Learning what a minibinder needs against a putative acetyltransferase

The target is a putative colanic acid biosynthesis acetyltransferase from an Opitutae bacterium.

Target sequence: MGAQIGDSCLIQQRVDILTPWNLIMEDCVVLAHDVRILNFTTVTIHSMTVISQYTNLCTGTHDYTHPHFPLIFKPIVIGAESWVASGAFIAPGVTLGRGCVIGANAVVTKDMPEWTVCAGNPCKVIKVRVIQS

Starting minibinder, the first best design so far: SQYYGLDMDNKPEDEFIEFIRRIVRRFVRALRKRKSKKELYEVYREIVREFREYMKKLAEESDNKFFVESVREVLETILDQMKARIDAQ

Folding the sequences together gives this model.
Amino acid sequence: MGAQIGDSCLIQQRVDILTPWNLIMEDCVVLAHDVRILNFTTVTIHSMTVISQYTNLCTGTHDYTHPHFPLIFKPIVIGAESWVASGAFIAPGVTLGRGCVIGANAVVTKDMPEWTVCAGNPCKVIKVRVIQS
Amino acid sequence: SQYYGLDMDNKPEDEFIEFIRRIVRRFVRALRKRKSKKELYEVYREIVREFREYMKKLAEESDNKFFVESVREVLETILDQMKARIDAQ
């Protein structure tokens, strides 16, 4: 009640969604077990995307360039046909392009281009994602 | 480059997140029970009272008024969203 969830989505056990009405999921999205969506503002997950277990989508942080560390909040967008592998962290304001692959335990603090494989902390593009026909 | 999620070991942030969880879960339960518009406003008013108590305590305990104001802004936004959903019933 509150989240906009498309058809054929799967939400596994122990998924934690802070504010359901700020979550938009299109069709055929998977949230694996123990995914945490700390969505103080909008999180949008486009169709046919898999968010693997233990991944954290967090829309809030502190502005450490300010001496008093105020909270700041920015939306997250995960493009369609993406795969975010286990244990990743997606920072506030990040947009992942369509077909993005994020490696396990990656820390994603910047936008990632469509159809790329990205990994590491900080997360960086490793190569173009090639789909066999 | 300045991103550093809120699920750090920080007691005021833990309490802030847990406060949101509590009020959101109460509100969602009321919606699922198909409470009347009037009953939903009653739940909302209780949540607003708890918000005011929480903010008073936070302001007294924290030396960081920018943090306190940031918390207020987010909570007021969440409360506005709750009220808008009741209004749309």
């Amino acid at each position: 009640m509150g989240a906009q969830i498309g058809d054929s989505c799967l939400i596994q056990q122990r998924v934690d969604i802070l504010t359901p009405w700020n979550l938009i999921m299109e069709d055929c999205v998977v949230l694996a077990h123990d995914v945490r969506i700390l969505n103080f503002t909008t999180v949008t997950i486009h169709s046919m995307t898999v968010i693997s277990q233990y991944t954290n989508l967090c829309t809030g942080t502190h502005d450490y360039t300010h001496p008093h560390f105020p909270l700041i909040f920015k939306p997250i967008v995960i493009g369609a046909e993406s795969w975010v592998a286990s244990g990743a962290f997606i920072a506030p304001g990040v947009t992942l392009g369509r077909g993005c692959v994020i490696g396990a335990n990656a820390v994603v603090t910047k936008d990632m281009p469509e159809w790329t494989v990205c990994a590491g902390n900080p997360c960086k593009v490793i190569k173009v994602r090639v789909i066999q026909s | 480059s300045q991103y550093y999620g809120l699920d750090m070991d920080n007691k005021p942030e833990d309490e802030f997140i847990e406060f949101i969880r509590r009020i959101v879960r109460r509100f969602v339960r009321a919606l699922r029970k198909r409470k009347s518009k009037k009953e939903l406003y009653e739940v909302y008013r209780e949540i607003v009272r708890e918000f005011r108590e929480y903010m008073k305590k936070l302001a007294e305990e924290s030396d960081n008024k920018f943090f306190v104001e940031s918390v207020r802004e987010v909570l007021e936004t969440i409360l506005d969203q709750m009220k808008a959903r009741i209004d749309a019933q």

Structures and outcomes alike are computed, not measured: each reported effect rests on how a structure prediction model scores the interface.

Problem: R21 sits on the binder's first helix, facing the target. The design carries R21→G, which removes the whole side chain. What happens to binding?

Solution: The substitution is predicted to be damaging, so R21 stays. The arginine forms a salt bridge with the target's D16, although the target's R36, of like charge, is also near. G21 only grazes the target's L18. The backbone hydrogen bond between the binder's L6 and the target's G60 is lost too. A likely reason is the missing positive charge opposite D16.

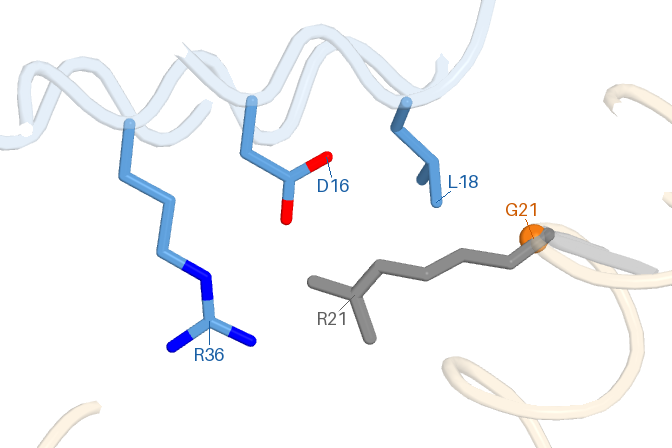
Close-up of R21→G, with the old side chain in gray, the new one in orange and the target's D16, L18 and R36 in blue. The close-ups each come from a single predicted structure, whose polar contacts are dashed; the text goes by what most predictions agree on, which may be fewer bonds.

Problem: I78 lies on the binder's third helix. The design tests I78→V, which trims the side chain by one carbon but keeps it greasy and branched. Does so small a change matter?

Solution: It does: the substitution is predicted to impair binding, and the best design so far is unchanged. I78 rests against the target's T19, whereas V78 touches the target's W21 instead. Contact between the binder's V24 and T19 disappears, as does the L6 hydrogen bond to G60. The shorter side chain probably fills this spot less well.

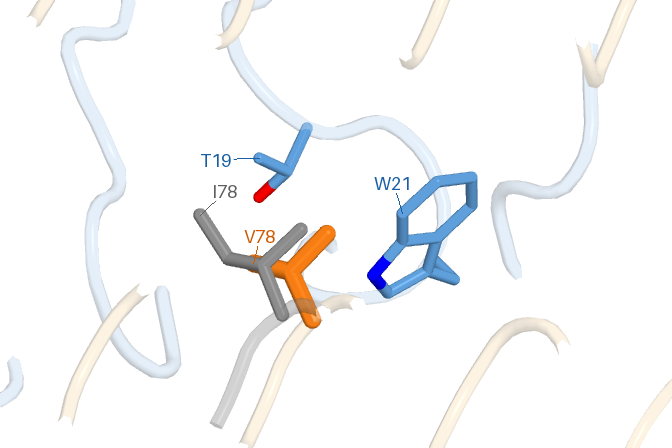
Close-up of I78→V, with the target's T19 and W21.

Problem: Near the end of the third helix is R85. The design has R85→K, one positively charged side chain for another. Is the exchange neutral?

Solution: Yes, the substitution is predicted to be tolerated, with no clear change, and R85 is kept. The arginine has only a marginal contact with the target's G2, while K85 lies against the target's W21. Elsewhere, the binder's F16 loses its contact with the target's L71. The positive charge is preserved, which may be why little changes.

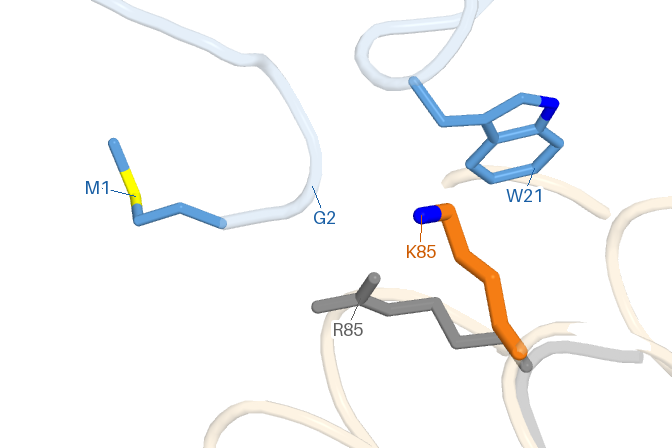
Close-up of R85→K, with the target's M1, G2 and W21.

Problem: S70 is on the third helix. The design makes the substitution S70→D, adding a negative charge to a small polar position. How does the target receive it?

Solution: Predicted affinity is about the same, and serine remains in the best design so far. Both side chains hydrogen-bond to the backbone of the target's L71 and touch that residue. Some neighboring contacts go: F16 with L71, N64 with the backbone of H68, and F66 with H66 (the second residue of each pair being the target's). Keeping the local hydrogen bond may offset those losses.

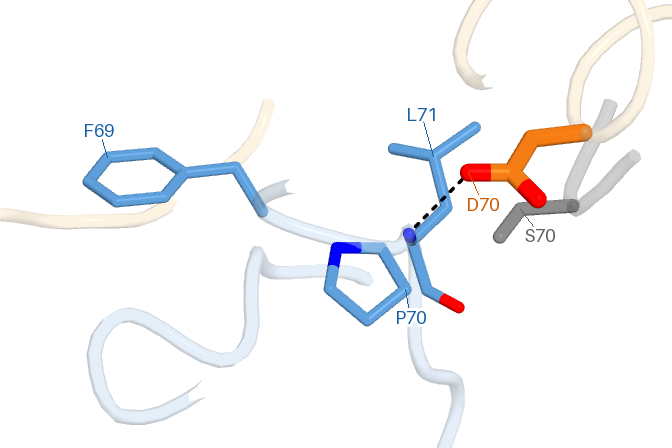
Close-up of S70→D, with the target's F69, P70 and L71.

Problem: The same position now receives a purely greasy side chain, S70→I, in place of the serine. Does it suit the site?

Solution: This design is predicted to bind less well, so S70 stays. I70 still touches the target's L71 but cannot make the serine's hydrogen bond to that residue's backbone. The modelled binder also moves: its Y4 takes over the backbone pairing with the target's G60 that L6 had made, and Y3 reaches the target's F89. Losing the polar group is a plausible cause, though the shift makes it hard to isolate.

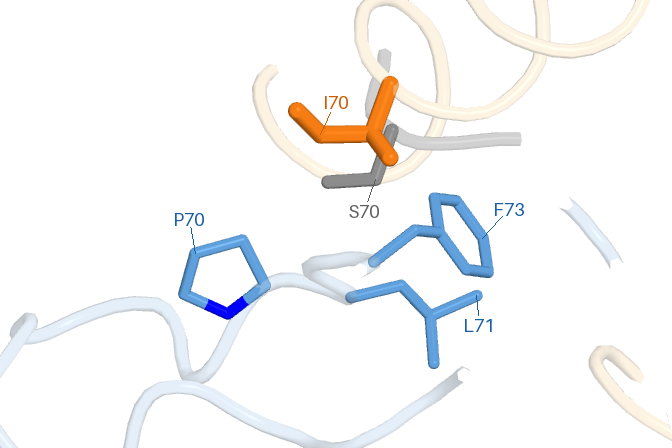
Close-up of S70→I, with the target's P70, L71 and F73.

Problem: Y3 belongs to the loop that leads into the first helix. The design carries Y3→W, exchanging one large aromatic side chain for another. What should we expect?

Solution: The substitution is predicted to be tolerated, without a gain, and Y3 is retained. The tyrosine makes only light contact with the target's T61 and Y64; W3 settles more firmly against T61. Both are broad aromatic groups, which may explain the similar result.

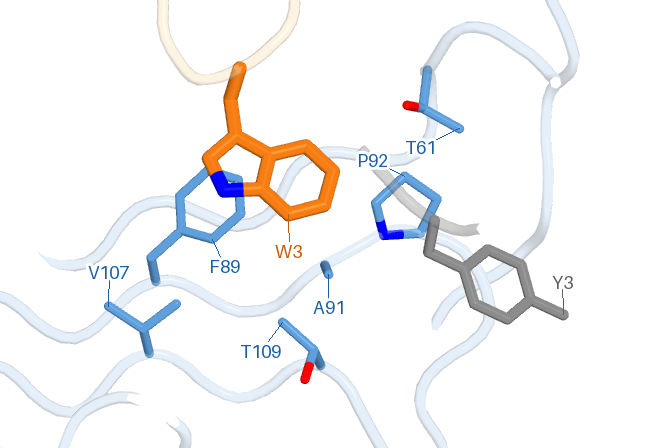
Close-up of Y3→W, the old binder laid onto the new pose, with the target's T61, F89, A91, P92, V107 and T109.

Problem: Back on the first helix, the design tests R21→N. Unlike glycine, asparagine has a polar side chain, but it is shorter than arginine and uncharged. Is polarity enough here?

Solution: Apparently not, since predicted affinity is lower and the arginine is kept. The salt bridge to the target's D16 is gone, and N21 has only slight contact with D16 and L18. Together with the glycine result, this suggests that the position needs a positive charge rather than just any polar group.

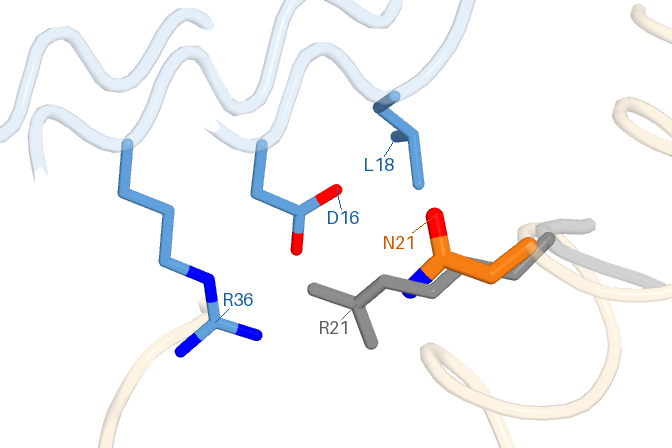
Close-up of R21→N, with the target's D16, L18 and R36.

Problem: Q2 is almost at the start of the binder, in the same loop as Y3. The design makes the substitution Q2→H. Does this side chain matter?

Solution: No clear change is predicted, and Q2 remains. The glutamine lies at the fringe of the target's T61 and H62, and H2 has no lasting contact with the target at all. A side chain that contributes little can probably be exchanged at little cost.

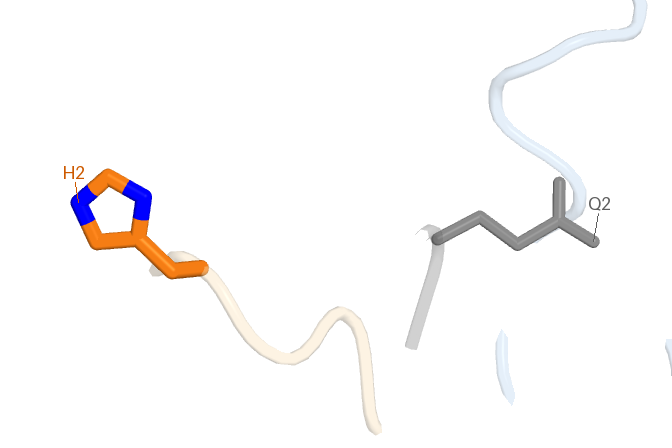
Close-up of Q2→H, the old binder laid onto the new pose, with no target residue close enough to be drawn.

Problem: F67 is on the third helix. The design has F67→Y, which keeps the aromatic ring and adds a hydroxyl group. How does binding respond?

Solution: The substitution is predicted to be tolerated, and the best design so far keeps F67. The phenylalanine lies against the target's L71; Y67 keeps that contact and adds one with the target's H62. The shared ring probably preserves most of what the position offers, and the extra contact brings no predicted gain.

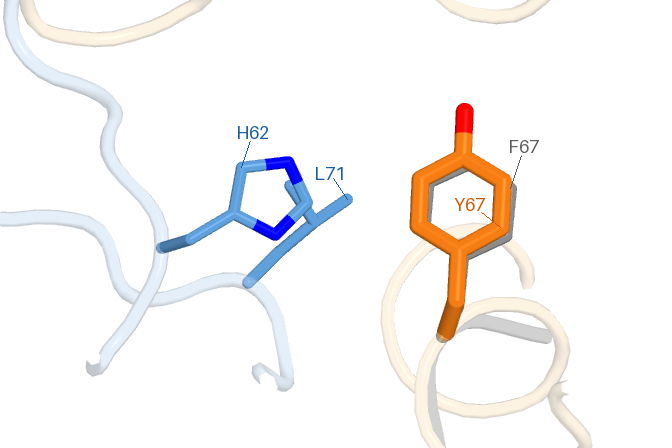
Close-up of F67→Y, with the target's H62 and L71.

Problem: Another acid is placed at position 70, this time S70→E. Glutamate has the same charge as aspartate on a longer side chain. Does the extra length matter?

Solution: The substitution is predicted to be damaging, and serine stays. E70 still hydrogen-bonds to the backbone of the target's L71, and it also touches the target's P70. Yet L6 loses its backbone hydrogen bond and its contact with the target's G60, and F66 leaves the target's H66. The hydrogen bond alone is evidently not enough; the added length may fit poorly here.

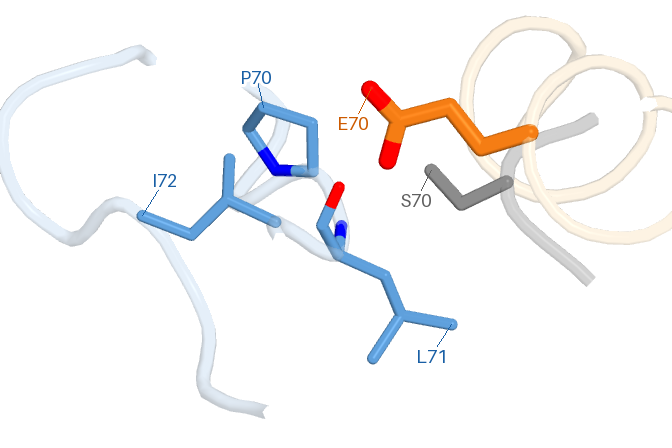
Close-up of S70→E, with the target's P70, L71 and I72.

Problem: Y4 follows Y3 in the loop before the first helix. The design carries Y4→M, replacing a bulky aromatic side chain with a flexible, greasy one. What does the loop do?

Solution: The substitution is predicted to be advantageous, and M4 enters the best design so far. Y4 has only a faint contact with the target's T61, whereas M4 nestles among the target's F40, G60, L71 and F73. Its backbone also takes over the hydrogen bond with G60 from L6. Q2 now pairs through its backbone with the target's H62, and Y3 meets T61 and F89. A flexible greasy side chain plausibly suits this greasy surface, though the whole loop has rearranged.

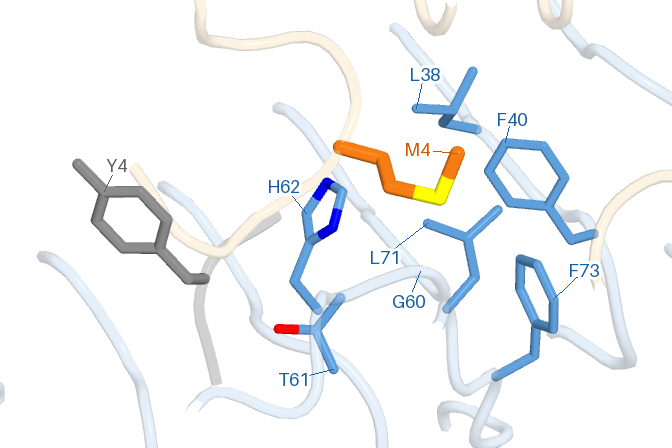
Close-up of Y4→M, the old binder laid onto the new pose, with the target's L38, F40, G60, T61, H62, L71 and F73.

Problem: With M4 in place, attention turns to F27 on the first helix. The design makes the substitution F27→A, cutting an aromatic ring down to a methyl group. Can the interface spare it?

Solution: Predicted affinity is lower, so F27 is kept. The phenylalanine rests against the target's W21, and A27 has no lasting contact with the target. In the loop, Q2 loses its backbone hydrogen bonds to T61 and H62, while M4 leaves F40 and L6 moves onto it. The simplest inference is that W21 loses a large greasy partner.

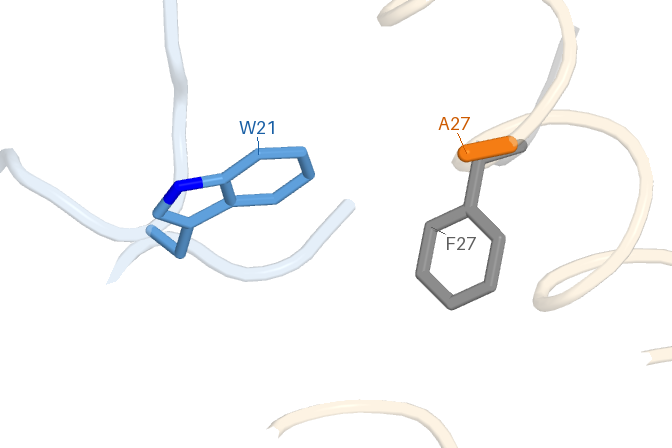
Close-up of F27→A, with the target's W21.

Problem: Y3 is tested again, now beside M4. The design has Y3→S, which is small and polar. Does the loop still hold?

Solution: This substitution is predicted to impair binding, and the tyrosine stays. In the best design so far, Y3 touches the target's T61, F89, A91 and P92; S3 keeps none of these contacts. Q2's backbone hydrogen bonds to T61 and H62 also go, as does M4's contact with F40, although E13 and F67 each gain contact with H62. Serine is probably too small to replace the aromatic side chain.

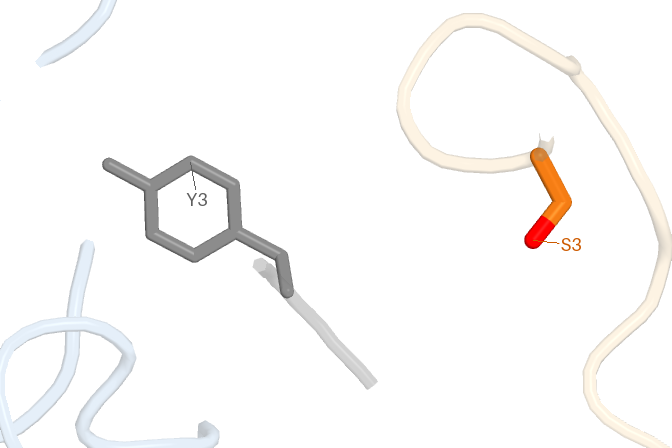
Close-up of Y3→S, the old binder laid onto the new pose, with no target residue close enough to be drawn.

Problem: Position 70 now receives a large aromatic side chain, S70→Y. Is there room for it?

Solution: The design is predicted to bind less well, and S70 remains. Serine and tyrosine both touch the target's L71, so the local contact looks alike. Around it, F16 and I17 lose the target's F40, and N64 loses its hydrogen bond to the backbone of H68, while V28 gains the target's P20. The bulk of tyrosine may disturb its surroundings.

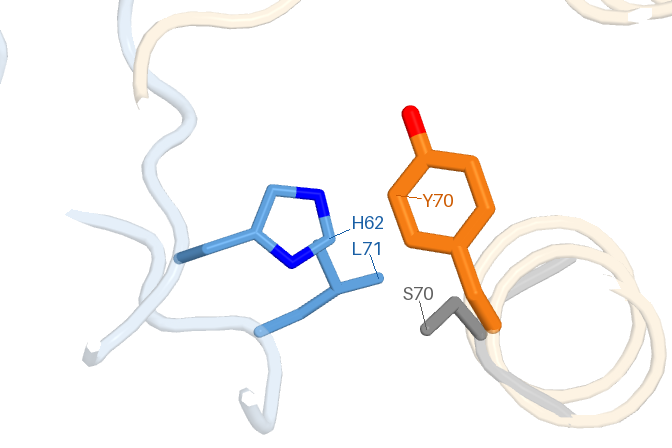
Close-up of S70→Y, the old binder laid onto the new pose, with the target's H62 and L71.

Problem: N10 lies in the loop just ahead of the first helix. The design tests N10→P, bringing in a residue with a rigid backbone. What follows?

Solution: The substitution is predicted to be damaging, and N10 is kept. The asparagine has only a fleeting contact with the target's H62, and P10 has none, so little is lost directly. Further along, I17 loses the target's L38. Proline's restricted backbone may alter how the chain enters the helix, but the contacts do not settle this.

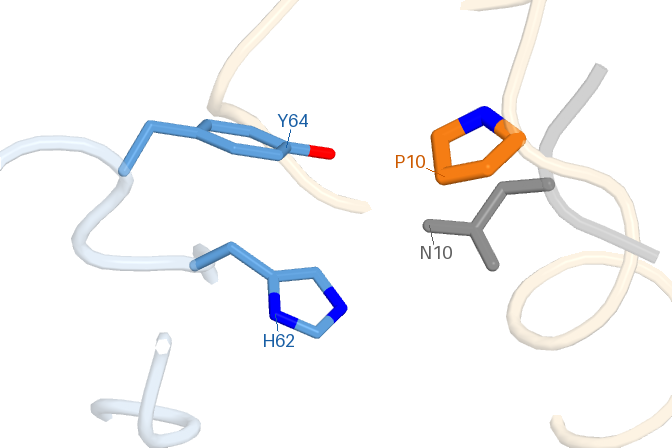
Close-up of N10→P, with the target's H62 and Y64.

Problem: One more side chain is tried at position 3: Y3→I, greasy like much of the nearby surface, but not aromatic. Will it serve?

Solution: Predicted affinity is again lower, and Y3 stays. I3 brushes T61 and Y64 but loses the tyrosine's contacts with the target's F89, A91 and P92. The loop slips too: L6 regains the backbone hydrogen bond with G60, M4 gives it up along with F40, and Q2 loses H62. Greasiness alone does not seem to replace a broad aromatic ring here.

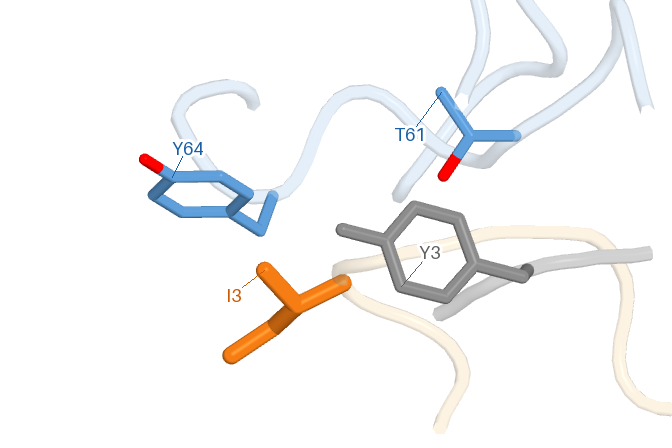
Close-up of Y3→I, the old binder laid onto the new pose, with the target's T61 and Y64.

Problem: V74 is on the third helix. The design carries V74→M, exchanging a short branched side chain for a longer, flexible one. How does it fare?

Solution: The substitution is predicted to improve binding, and M74 joins M4 in the best design so far. V74 touches the target's F73; M74 keeps that contact and adds the target's F40. The longer side chain probably covers more of this aromatic surface.

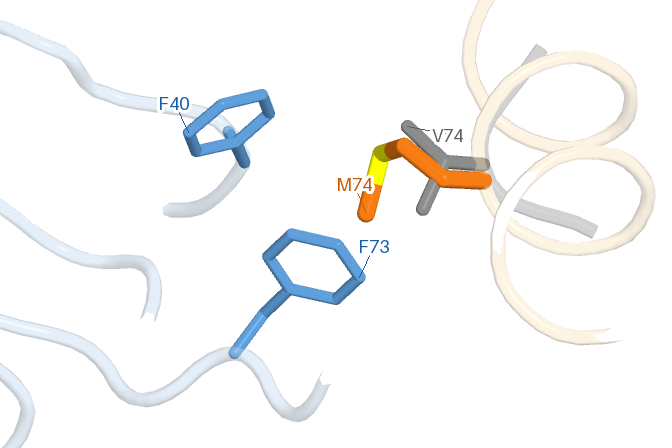
Close-up of V74→M, with the target's F40 and F73.

Problem: I17 is on the first helix. The design makes the substitution I17→L, two side chains with the same atoms but different branching. Are they interchangeable?

Solution: Not according to the prediction, which is that binding is impaired; I17 is retained. Both side chains touch the target's L38 and F40, and R21 even gains contact with the target's L18. The contacts therefore do not explain the result. A difference in shape is possible, but unproven.

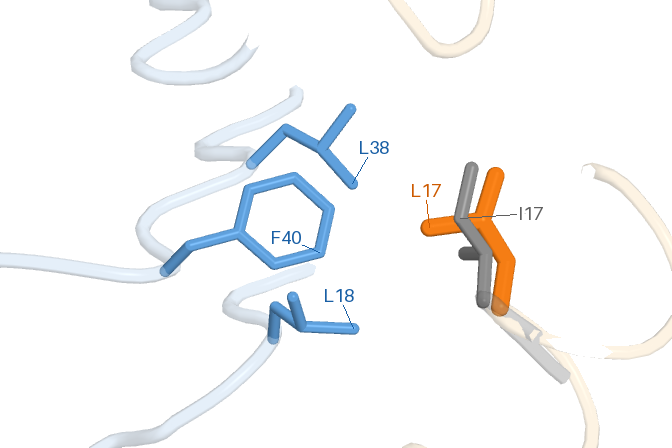
Close-up of I17→L, with the target's L18, L38 and F40.

Problem: S70→D returns, now in a design that already has M4 and M74. Does the new setting change the answer?

Solution: This time the substitution is predicted to be advantageous, and D70 is carried forward. As before, both side chains hydrogen-bond to the backbone of the target's L71 and touch that residue. V28 gains the target's M1, while F16 loses L71, N64 loses the backbone of H68 and F66 loses H66. These contacts do not clearly explain the gain; the setting created by the two methionines may matter.

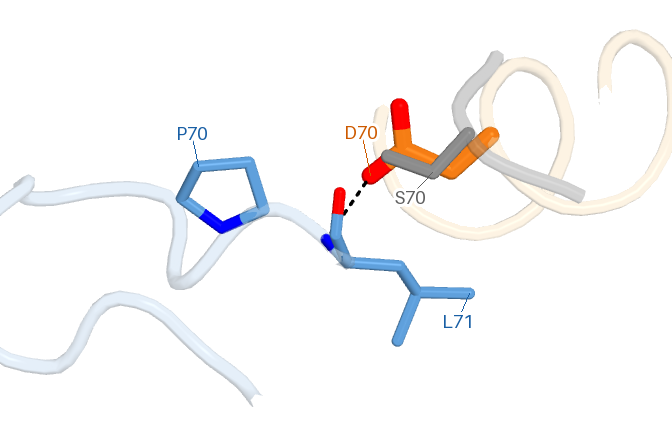
Close-up of S70→D, with the target's P70 and L71.

The best design overall combines Y4→M, V74→M and S70→D, and its predicted affinity is far higher than that of the starting design.

Final sequence: SQYMGLDMDNKPEDEFIEFIRRIVRRFVRALRKRKSKKELYEVYREIVREFREYMKKLAEESDNKFFVEDVREMLETILDQMKARIDAQ

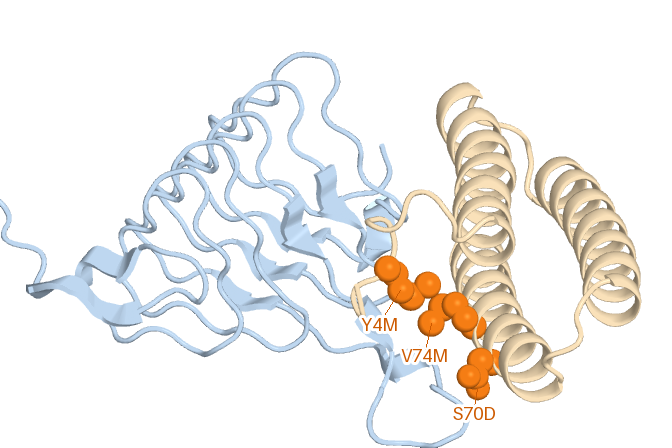
The whole final complex, with the target in pale blue, the binder in pale orange and the side chains that differ from the start as orange spheres.

What does this target want from a binder? Around its F40, L71 and F73, the predictions favor flexible, greasy side chains: methionine does better than tyrosine at position 4 and better than valine at position 74. The gain at position 4 comes with a rearranged loop, so the side chain may not deserve all the credit. Isoleucine is favored at position 17, against the target's L38 and F40, and even leucine is predicted to be worse there.

At position 3, keep a large aromatic side chain. Tryptophan is tolerated in the original loop arrangement, while serine and isoleucine are damaging once M4 is present. Near the target's W21 and T19, phenylalanine at position 27 and isoleucine at position 78 are worth keeping, since trimming either is predicted to cost affinity.

Position 21 calls for a positive charge opposite the target's D16; neither glycine nor asparagine replaces arginine. Position 70 favors a compact polar side chain that can hydrogen-bond to the backbone of the target's L71. Aspartate is neutral at first and helpful later, so its value seems to depend on the rest of the design, whereas glutamate, isoleucine and tyrosine are all predicted to be damaging.

Some positions are more forgiving: histidine at 2, tyrosine at 67 and lysine at 85 change little in the one setting where each is tried. Avoid proline at position 10, and avoid judging a substitution by its direct contacts alone, because several of these predictions come with changes elsewhere in the interface.